# Side-chain preferences of an antibody Fv against cytidine deaminase

The target, cytidine deaminase, had the sequence: MKDQLIQEAIEARKQAYVPYSGFQVGAAVLTGGKVYRGCNVENASYGLTNCAERTAIFKAVSEGEGGHKLEAIAIVADTEGPVSPCGACRQVIAEFSDRNTKIYLTNLHGNTEEWTIDRLLPGAFQADDMEKK

The starting antibody Fv had the sequence: VH: EVQLVQSGAEVKKPGESLKISCKGSGYDYIYIRDGWVRQMPGKGLEWMGDILFDRLKTTYSEKFKVQVTISADKSISTAYLQWSSLKASDTAMYYCARRVVGEDDKENEVYTYWGQGTLVTVSS VL: DIVMTQTPLSLSVTPGQPASISCRSSQSLVGHYGLIMLHWYLQKPGQSPQLLIYKVSNRASGVPDRFSGSGSGTDFTLKISRVEAEDVGVYYCSQGFEYLTTFGQGTKVEIK

Predicted structure:
């Protein structure tokens, strides 16, 4: 499943809309037993650029998976080391993640790291703990 | 490769209009963006703005936004820099530079290619 | 506008000796996915600018390996391990954060 999800992210990367930077990113999320792809979509207004992982998550929610936590997410770019999501994207991932969510950050050359949400965004469990009340 | 050829030197009087050009070769890229850079005599480089050929979308430095017009004709791969009324303070060297986006180009979105410059002199 | 500040503004170097140029930005240049659009250009006397280093540390095609770039956030450095006569000119850092470009003031490098 890890290798399959990473391959889905690699294919998603090919569809990126990146006329301003040329930096293509792909993502794939496994949620509700299904895989949803996303790629980054740039905008002339920098703040409106949408990252690959948000695109994938928003697609999944739009298809009815908003009640599920992410089982896994893979994010890929052509980098020397594993790609690193920005702070805004880490918050969006955290909204749909729990302790069991697997986060695969990889490049195109097999350099992959497996993270948890706590590593990606320290303290994320505080919000989750409050909601369980 | 990509080569940028600029129009020739100009000698003008204050109040006159001017349009200078930058013609490029190399249209195999997904996106092409040409920028204009001013260098006043003895001074450093100042970015004026650029234009994305695909959508003819311009972005300007705030300093130059109302002073010049940037345009392009993508059918001949040419960008333009235009003044409606020149001032003596417009005397400078003007460079065009091109940044491109290709699928496998590591130098994507960097001003890799530069024109030879167009010297504009504005005096009576 | 992001202000790029270079130091020193002028540098006189004995041939074969190292040189170092600093570039500081008025705010972080770290963009989406950690991209830093920080570049270095060389303008040799009487010539157009030429790309030297792009995205902090990557040498442009044809640039000798005596040139290296480093830095992150707001602080960036260009190093020349052994200055040669052909390296004379003005060095500019530039940033491309949020699709806007600004240049540093330039650093004139001369051989003494």

Binder residues are marked HC (heavy chain) or LC (light chain), and unmarked residues belong to the target. Numbering is sequential along each chain. All structures and effects described here were computed, and each verdict came from a prediction of the interface rather than from an experiment.

The site consisted mostly of loops. In the starting model, the heavy chain lay along the stretch from Tyr17 to Gly22 and reached across to Ala44. The light chain covered the region around the helical residue Tyr46, together with a pocket lined by Phe23, Val25, Cys51, Ala52, Glu53, Val83 and Pro85. Each mutant was made from the best design so far, called the incumbent, and compared with it.

## The Tyr17 loop and the light-chain contacts

The first mutant, HC R55Q, was predicted to diminish binding. HC Arg55, in CDR-H2, had donated a hydrogen bond to Tyr17, and with glutamine in its place the complex could not be modelled reliably. The reach or charge of arginine may have mattered here. The starting design remained the incumbent.

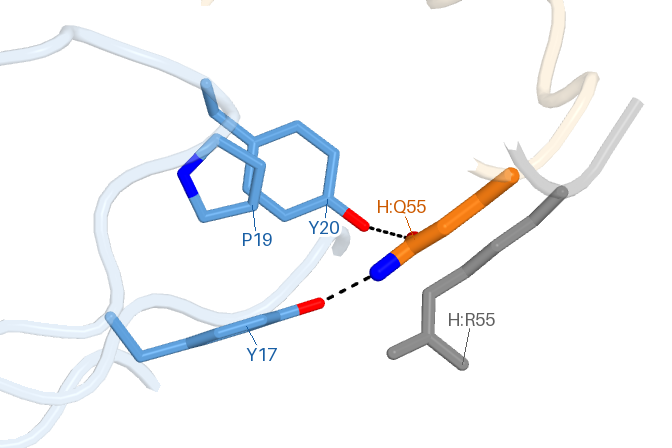
HC R55Q beside Tyr17, Pro19 and Tyr20, with the old side chain in gray, the new one in orange and target residues in blue. Throughout, dashed lines are the polar contacts of just the one model drawn; only those that persist from model to model count as bonds in the text.

With LC Y33K, predicted affinity fell sharply. LC Tyr33, in CDR-L1, had packed against Phe23, Val25, Cys51, Glu53, Val83 and Pro85 while hydrogen bonding to Glu53 and the backbone of Ala52. The mutant had no dependable binding geometry. Lysine could in principle pair with Glu53, but a flexible, charged chain was probably a poor substitute for a ring among so many nonpolar neighbours.

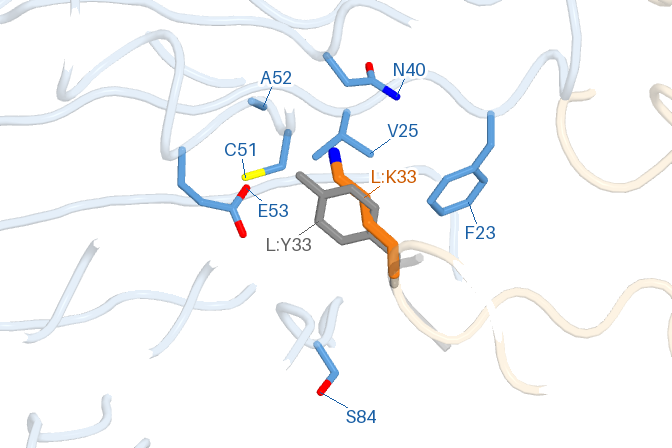
LC Y33K, laid onto the incumbent's pose, among target residues including Phe23, Val25, Cys51 and Glu53.

The CDR-H3 swap HC E109D was predicted to boost binding. HC Glu109 had rested against Ser21, whereas the aspartate met both Tyr20 and Ser21, and HC Val101 also gained contact with Ser21. Since the charge was unchanged, the shorter side chain probably let CDR-H3 settle closer to the target loop. This mutant became the incumbent.

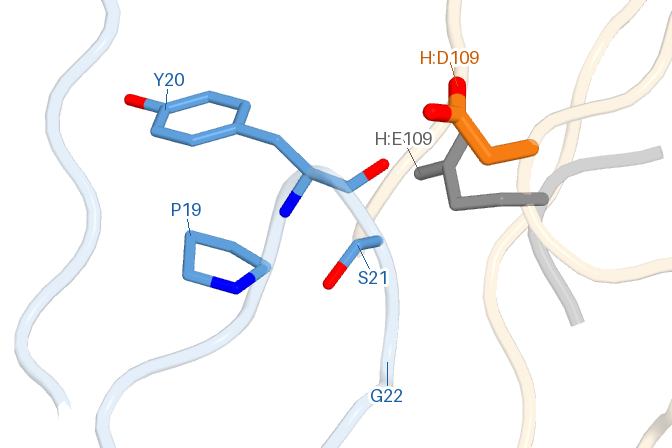
HC E109D next to Pro19, Tyr20, Ser21 and Gly22.

LC H32F was predicted to be neutral. Like LC His32, the phenylalanine made a backbone hydrogen bond with Tyr46 and lay against Tyr46 and Thr49. It also reached Cys86, without evident benefit. Either ring apparently supplied enough packing surface, and the swap was not carried forward.

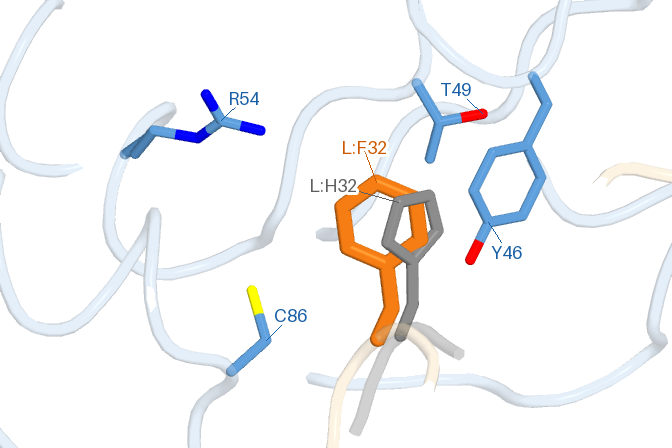
LC H32F with Tyr46, Thr49, Arg54 and Cys86.

## Around Tyr20, Tyr46 and the neighbouring pocket

The HC R33I mutant was a far poorer predicted binder. HC Arg33, in CDR-H1, had only grazed Tyr20, yet its replacement left the Fv without a convincing placement on the target. So slight a contact did not explain the size of the loss.

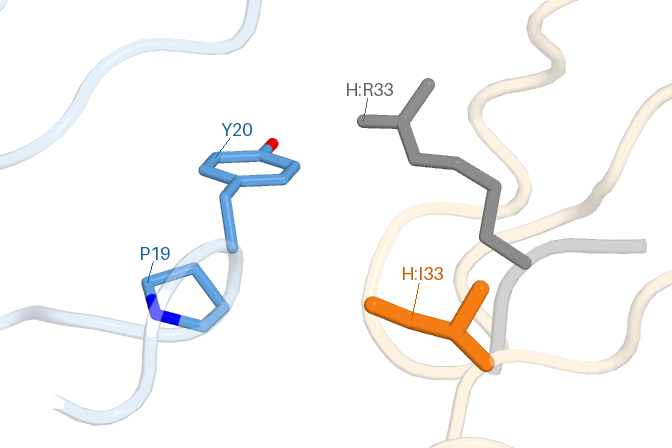
HC R33I near Pro19 and Tyr20.

Combining HC R33T with LC Y99L was expected to reduce affinity greatly. Whereas HC Arg33 had merely brushed Tyr20, LC Tyr99 in CDR-L3 had packed against Tyr20, Ala44 and Tyr46 and hydrogen bonded to the backbone of Asn43. No trustworthy complex emerged for the mutant. Leucine lacks both the flat ring and the hydroxyl of tyrosine, but either swap could have caused the decline.

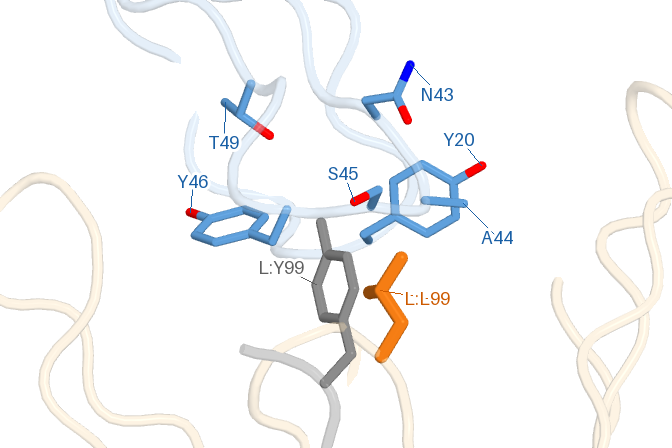
LC Y99L among target residues including Tyr20, Asn43, Ala44 and Tyr46.

HC F53Y together with LC Y99R was predicted to be strongly deleterious. HC Phe53 had made no consistent contact with the target, and the mutant's binding mode was uncertain. Removing the LC Tyr99 ring from its aromatic partners, Tyr20 and Tyr46, seemed the likelier cause, although the two swaps were not separated.

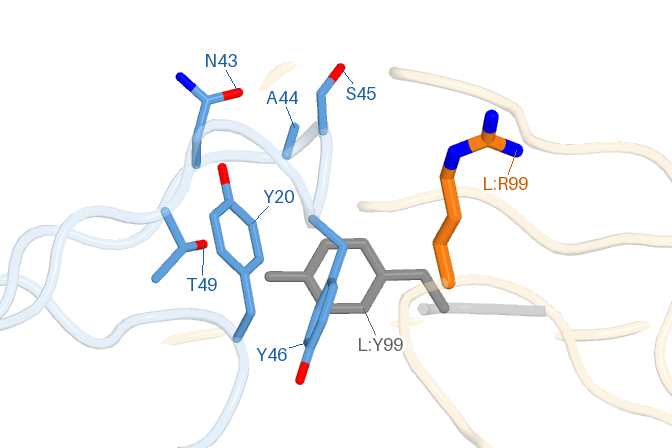
LC Y99R, laid onto the incumbent's pose, near Tyr20, Asn43, Ala44 and Tyr46.

Predicted affinity dropped steeply for the mutant carrying HC R33K and LC Y33M. Neither the glancing contact of HC Arg33 nor the pocket contacts of LC Tyr33 could be followed into a reliable model. Lysine preserved the positive charge and methionine offered hydrophobic surface, but methionine had no hydroxyl for Glu53 or the Ala52 backbone. The share of each swap in the loss remained unknown.

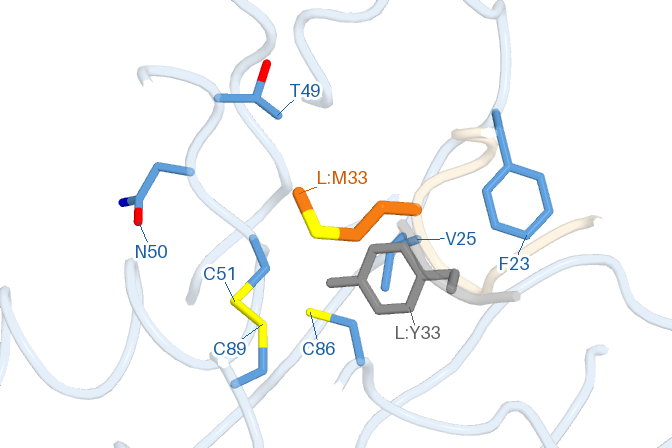
LC Y33M with target residues including Phe23, Val25, Cys51 and Cys86.

The pair LC G31F and LC E98V was predicted to diminish binding severely. Both original residues had faced Tyr46, LC Gly31 only lightly and LC Glu98 in closer packing, and the mutant could not be placed with confidence. A bulky ring in place of glycine may have distorted CDR-L1, or a branched valine may have fitted poorly beside Tyr46.

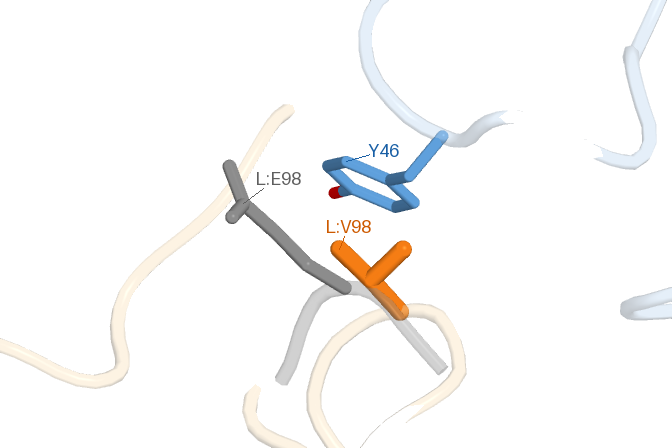
LC E98V, laid onto the incumbent's pose, beside Tyr46.

HC K57I left predicted affinity essentially unchanged. HC Lys57 had leaned on Ala44, while the isoleucine only skimmed Tyr20 and Ala44. Neither the charge nor the packing of this CDR-H2 residue appeared to contribute much. The incumbent kept its lysine.

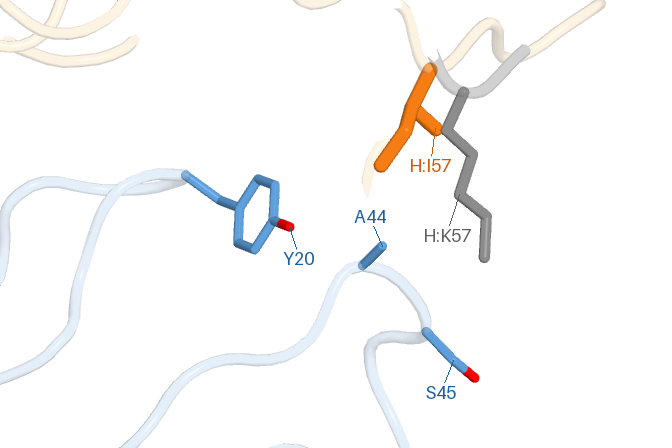
HC K57I near Tyr20, Ala44 and Ser45.

The single swap LC Y99H gave a much poorer predicted binder. The contacts of LC Tyr99 with Tyr20, Asn43, Ala44 and Tyr46 gave way to a poorly defined complex. Aromatic character alone thus seemed insufficient, perhaps because the smaller, more polar histidine could not provide the same packing while also reaching a hydrogen-bond partner.

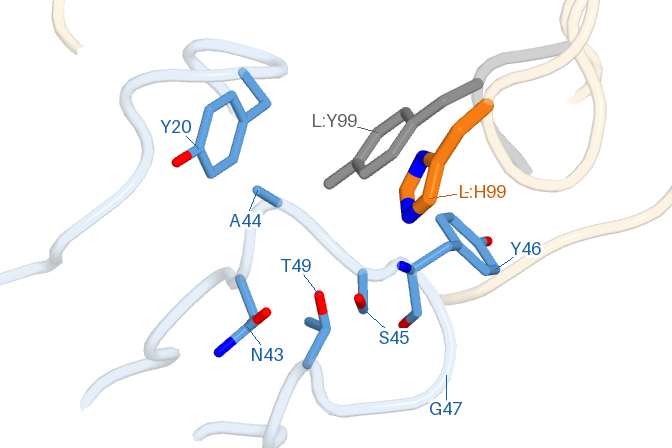
LC Y99H, laid onto the incumbent's pose, with Tyr20, Asn43, Ala44, Tyr46 and nearby target residues.

When HC R55Y was paired with LC Y33V, predicted affinity fell by a wide margin. In the incumbent, HC Arg55 had hydrogen bonded to Tyr17 and Tyr20, and LC Tyr33 had occupied the pocket by Glu53. The mutant yielded no credible bound arrangement. Both positions had already proved sensitive to single swaps, so both changes may have contributed.

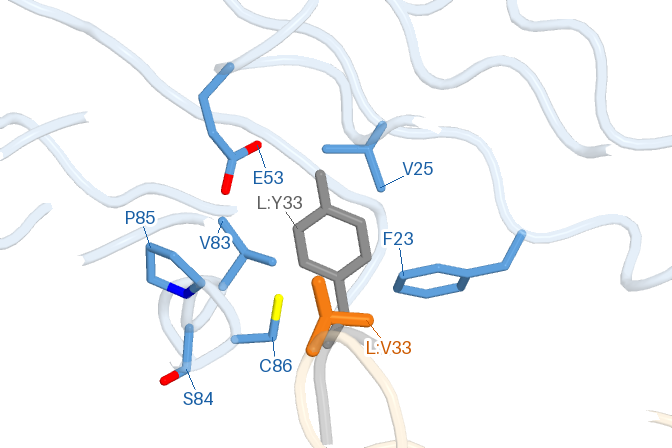
LC Y33V, laid onto the incumbent's pose, near Phe23, Val25, Glu53, Val83 and Pro85.

## CDR-H3 at Gly22 and the light-chain aromatics

HC V101F combined with HC D109G was expected to enhance affinity. HC Val101 had contacted Pro19, Tyr20 and Ser21, whereas the phenylalanine lay over Pro19 and Gly22, the kind of surface that suits a flat ring. HC Gly109 gave up the aspartate's packing on Tyr20 and Ser21, retaining only a faint touch on Ser21.

The interface also shifted elsewhere. HC Tyr31 gained packing against Tyr17 and hydrogen bonds to the backbones of Ala16 and Val18. Meanwhile, HC Leu52 lost contact with Tyr20, and LC Tyr99 lost its Asn43 hydrogen bond and Ala44 packing. The larger ring and the smaller glycine may together have reseated the Fv, but neither swap could be credited alone. Both were carried forward in the new incumbent.

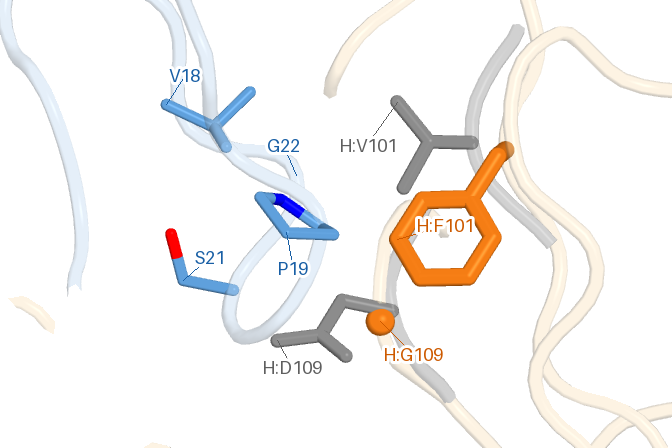
HC V101F and HC D109G, with the old binder laid onto the new pose, beside Val18, Pro19, Ser21 and Gly22.

On this background, LC H32F made no appreciable difference to predicted binding. Histidine and phenylalanine shared the backbone hydrogen bond with Tyr46 and the packing against Tyr46 and Thr49, which again suggested that the polar ring nitrogens were dispensable. LC His32 was retained.

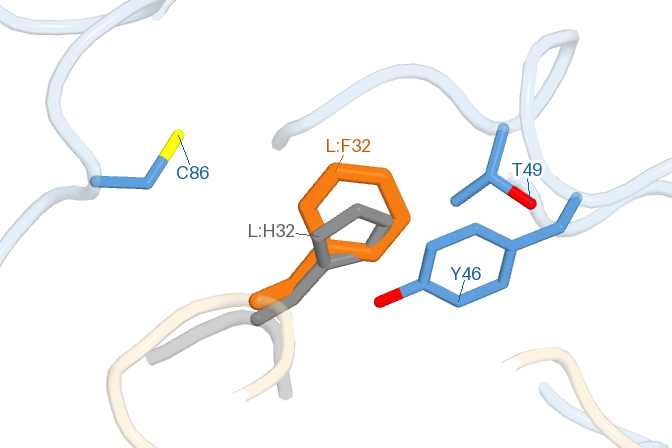
LC H32F beside Tyr46, Thr49 and Cys86.

HC N108L was predicted to be highly deleterious. HC Asn108 had packed against Gly22 and hydrogen bonded to its backbone, whereas leucine made only marginal contact with Ser21 and Gly22. HC Leu52 regained Tyr20, but HC Tyr31 lost its bonds to Ala16 and Val18. Because leucine is similar in size but has no side-chain amide, the result suggested that the bond to Gly22 helped hold the heavy chain in register along the loop.

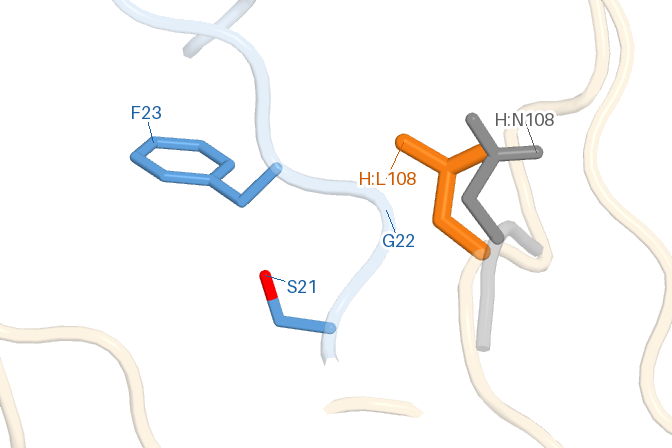
HC N108L next to Ser21, Gly22 and Phe23.

The mutant bearing HC F101V and LC Y99G was a far weaker predicted binder. HC Val101 still reached Pro19 and Gly22, as the phenylalanine had. LC Tyr99, however, had packed against Tyr20, Glu42 and Tyr46 and hydrogen bonded to Glu42 and Thr49, while glycine scarcely reached Tyr20. HC Tyr31 also lost its bonds to Ala16 and Val18, and HC Lys57 left Ala44. The contacts pointed mainly to the missing tyrosine, although a cost from HC F101V could not be excluded.

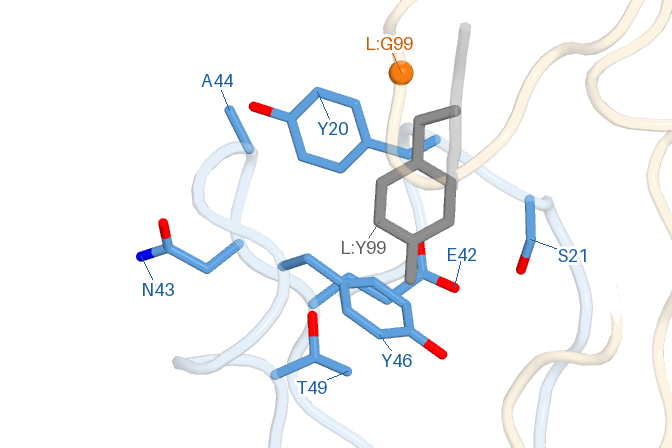
LC Y99G among target residues including Tyr20, Glu42, Tyr46 and Thr49.

On its own, LC Y33V was expected to reduce affinity drastically. LC Tyr33 had kept its pocket packing and its hydrogen bonds to Ala52 and Glu53, whereas the valine mutant had no well-supported bound structure. Valine was probably too short to fill the pocket and offered nothing to its polar groups. The incumbent stood.

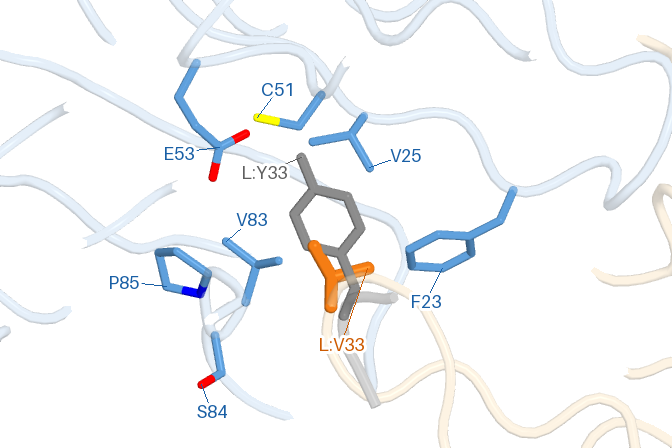
LC Y33V with target residues including Phe23, Val25, Cys51, Glu53 and Pro85.

## The interface as a whole

The best design of the series had the sequence: VH: EVQLVQSGAEVKKPGESLKISCKGSGYDYIYIRDGWVRQMPGKGLEWMGDILFDRLKTTYSEKFKVQVTISADKSISTAYLQWSSLKASDTAMYYCARRVFGEDDKENGVYTYWGQGTLVTVSS VL: DIVMTQTPLSLSVTPGQPASISCRSSQSLVGHYGLIMLHWYLQKPGQSPQLLIYKVSNRASGVPDRFSGSGSGTDFTLKISRVEAEDVGVYYCSQGFEYLTTFGQGTKVEIK

It differed from the start by HC V101F and HC E109G, the latter reached by way of aspartate. It was a far better predicted binder than the starting Fv, although its interface was modelled with only moderate confidence.

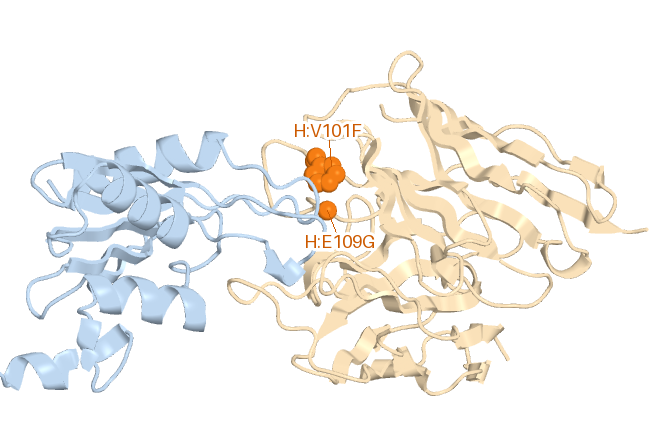
The whole final complex, with the target in pale blue, the binder in pale orange and the changed positions, HC Phe101 and HC Gly109, as orange spheres.

On the light chain, the predictions favored side chains that combined a broad ring with a polar tip. LC Tyr33 matched the pocket around Phe23 and Glu53, where neither lysine nor valine could replace it. LC Tyr99 bridged Tyr20 and Tyr46, and even histidine fell far short there. LC His32 was more permissive, accepting phenylalanine without gain or loss.

On the heavy chain, the predictions favored a close fit to the loop from Ala16 to Gly22, with HC Tyr31, HC Arg33 and HC Asn108 hydrogen bonding to its backbone and HC Arg55 to Tyr17. The preferred CDR-H3 paired an aromatic ring at HC position 101 with glycine at HC position 109, while HC Lys57 tolerated isoleucine. In the final model, HC Asp105 also formed a salt bridge with Arg13 and hydrogen bonds with Gln24, although it and HC Asp104 lay near the like-charged Asp78, a possible liability that no mutant tested.

The predictions argued most clearly against replacing either of these light-chain tyrosines, shortening HC Arg55 to glutamine, or putting aliphatic side chains in place of HC Arg33 or HC Asn108. Overall, they favored aromatic packing that left the hydrogen bonds to the target's backbone in place.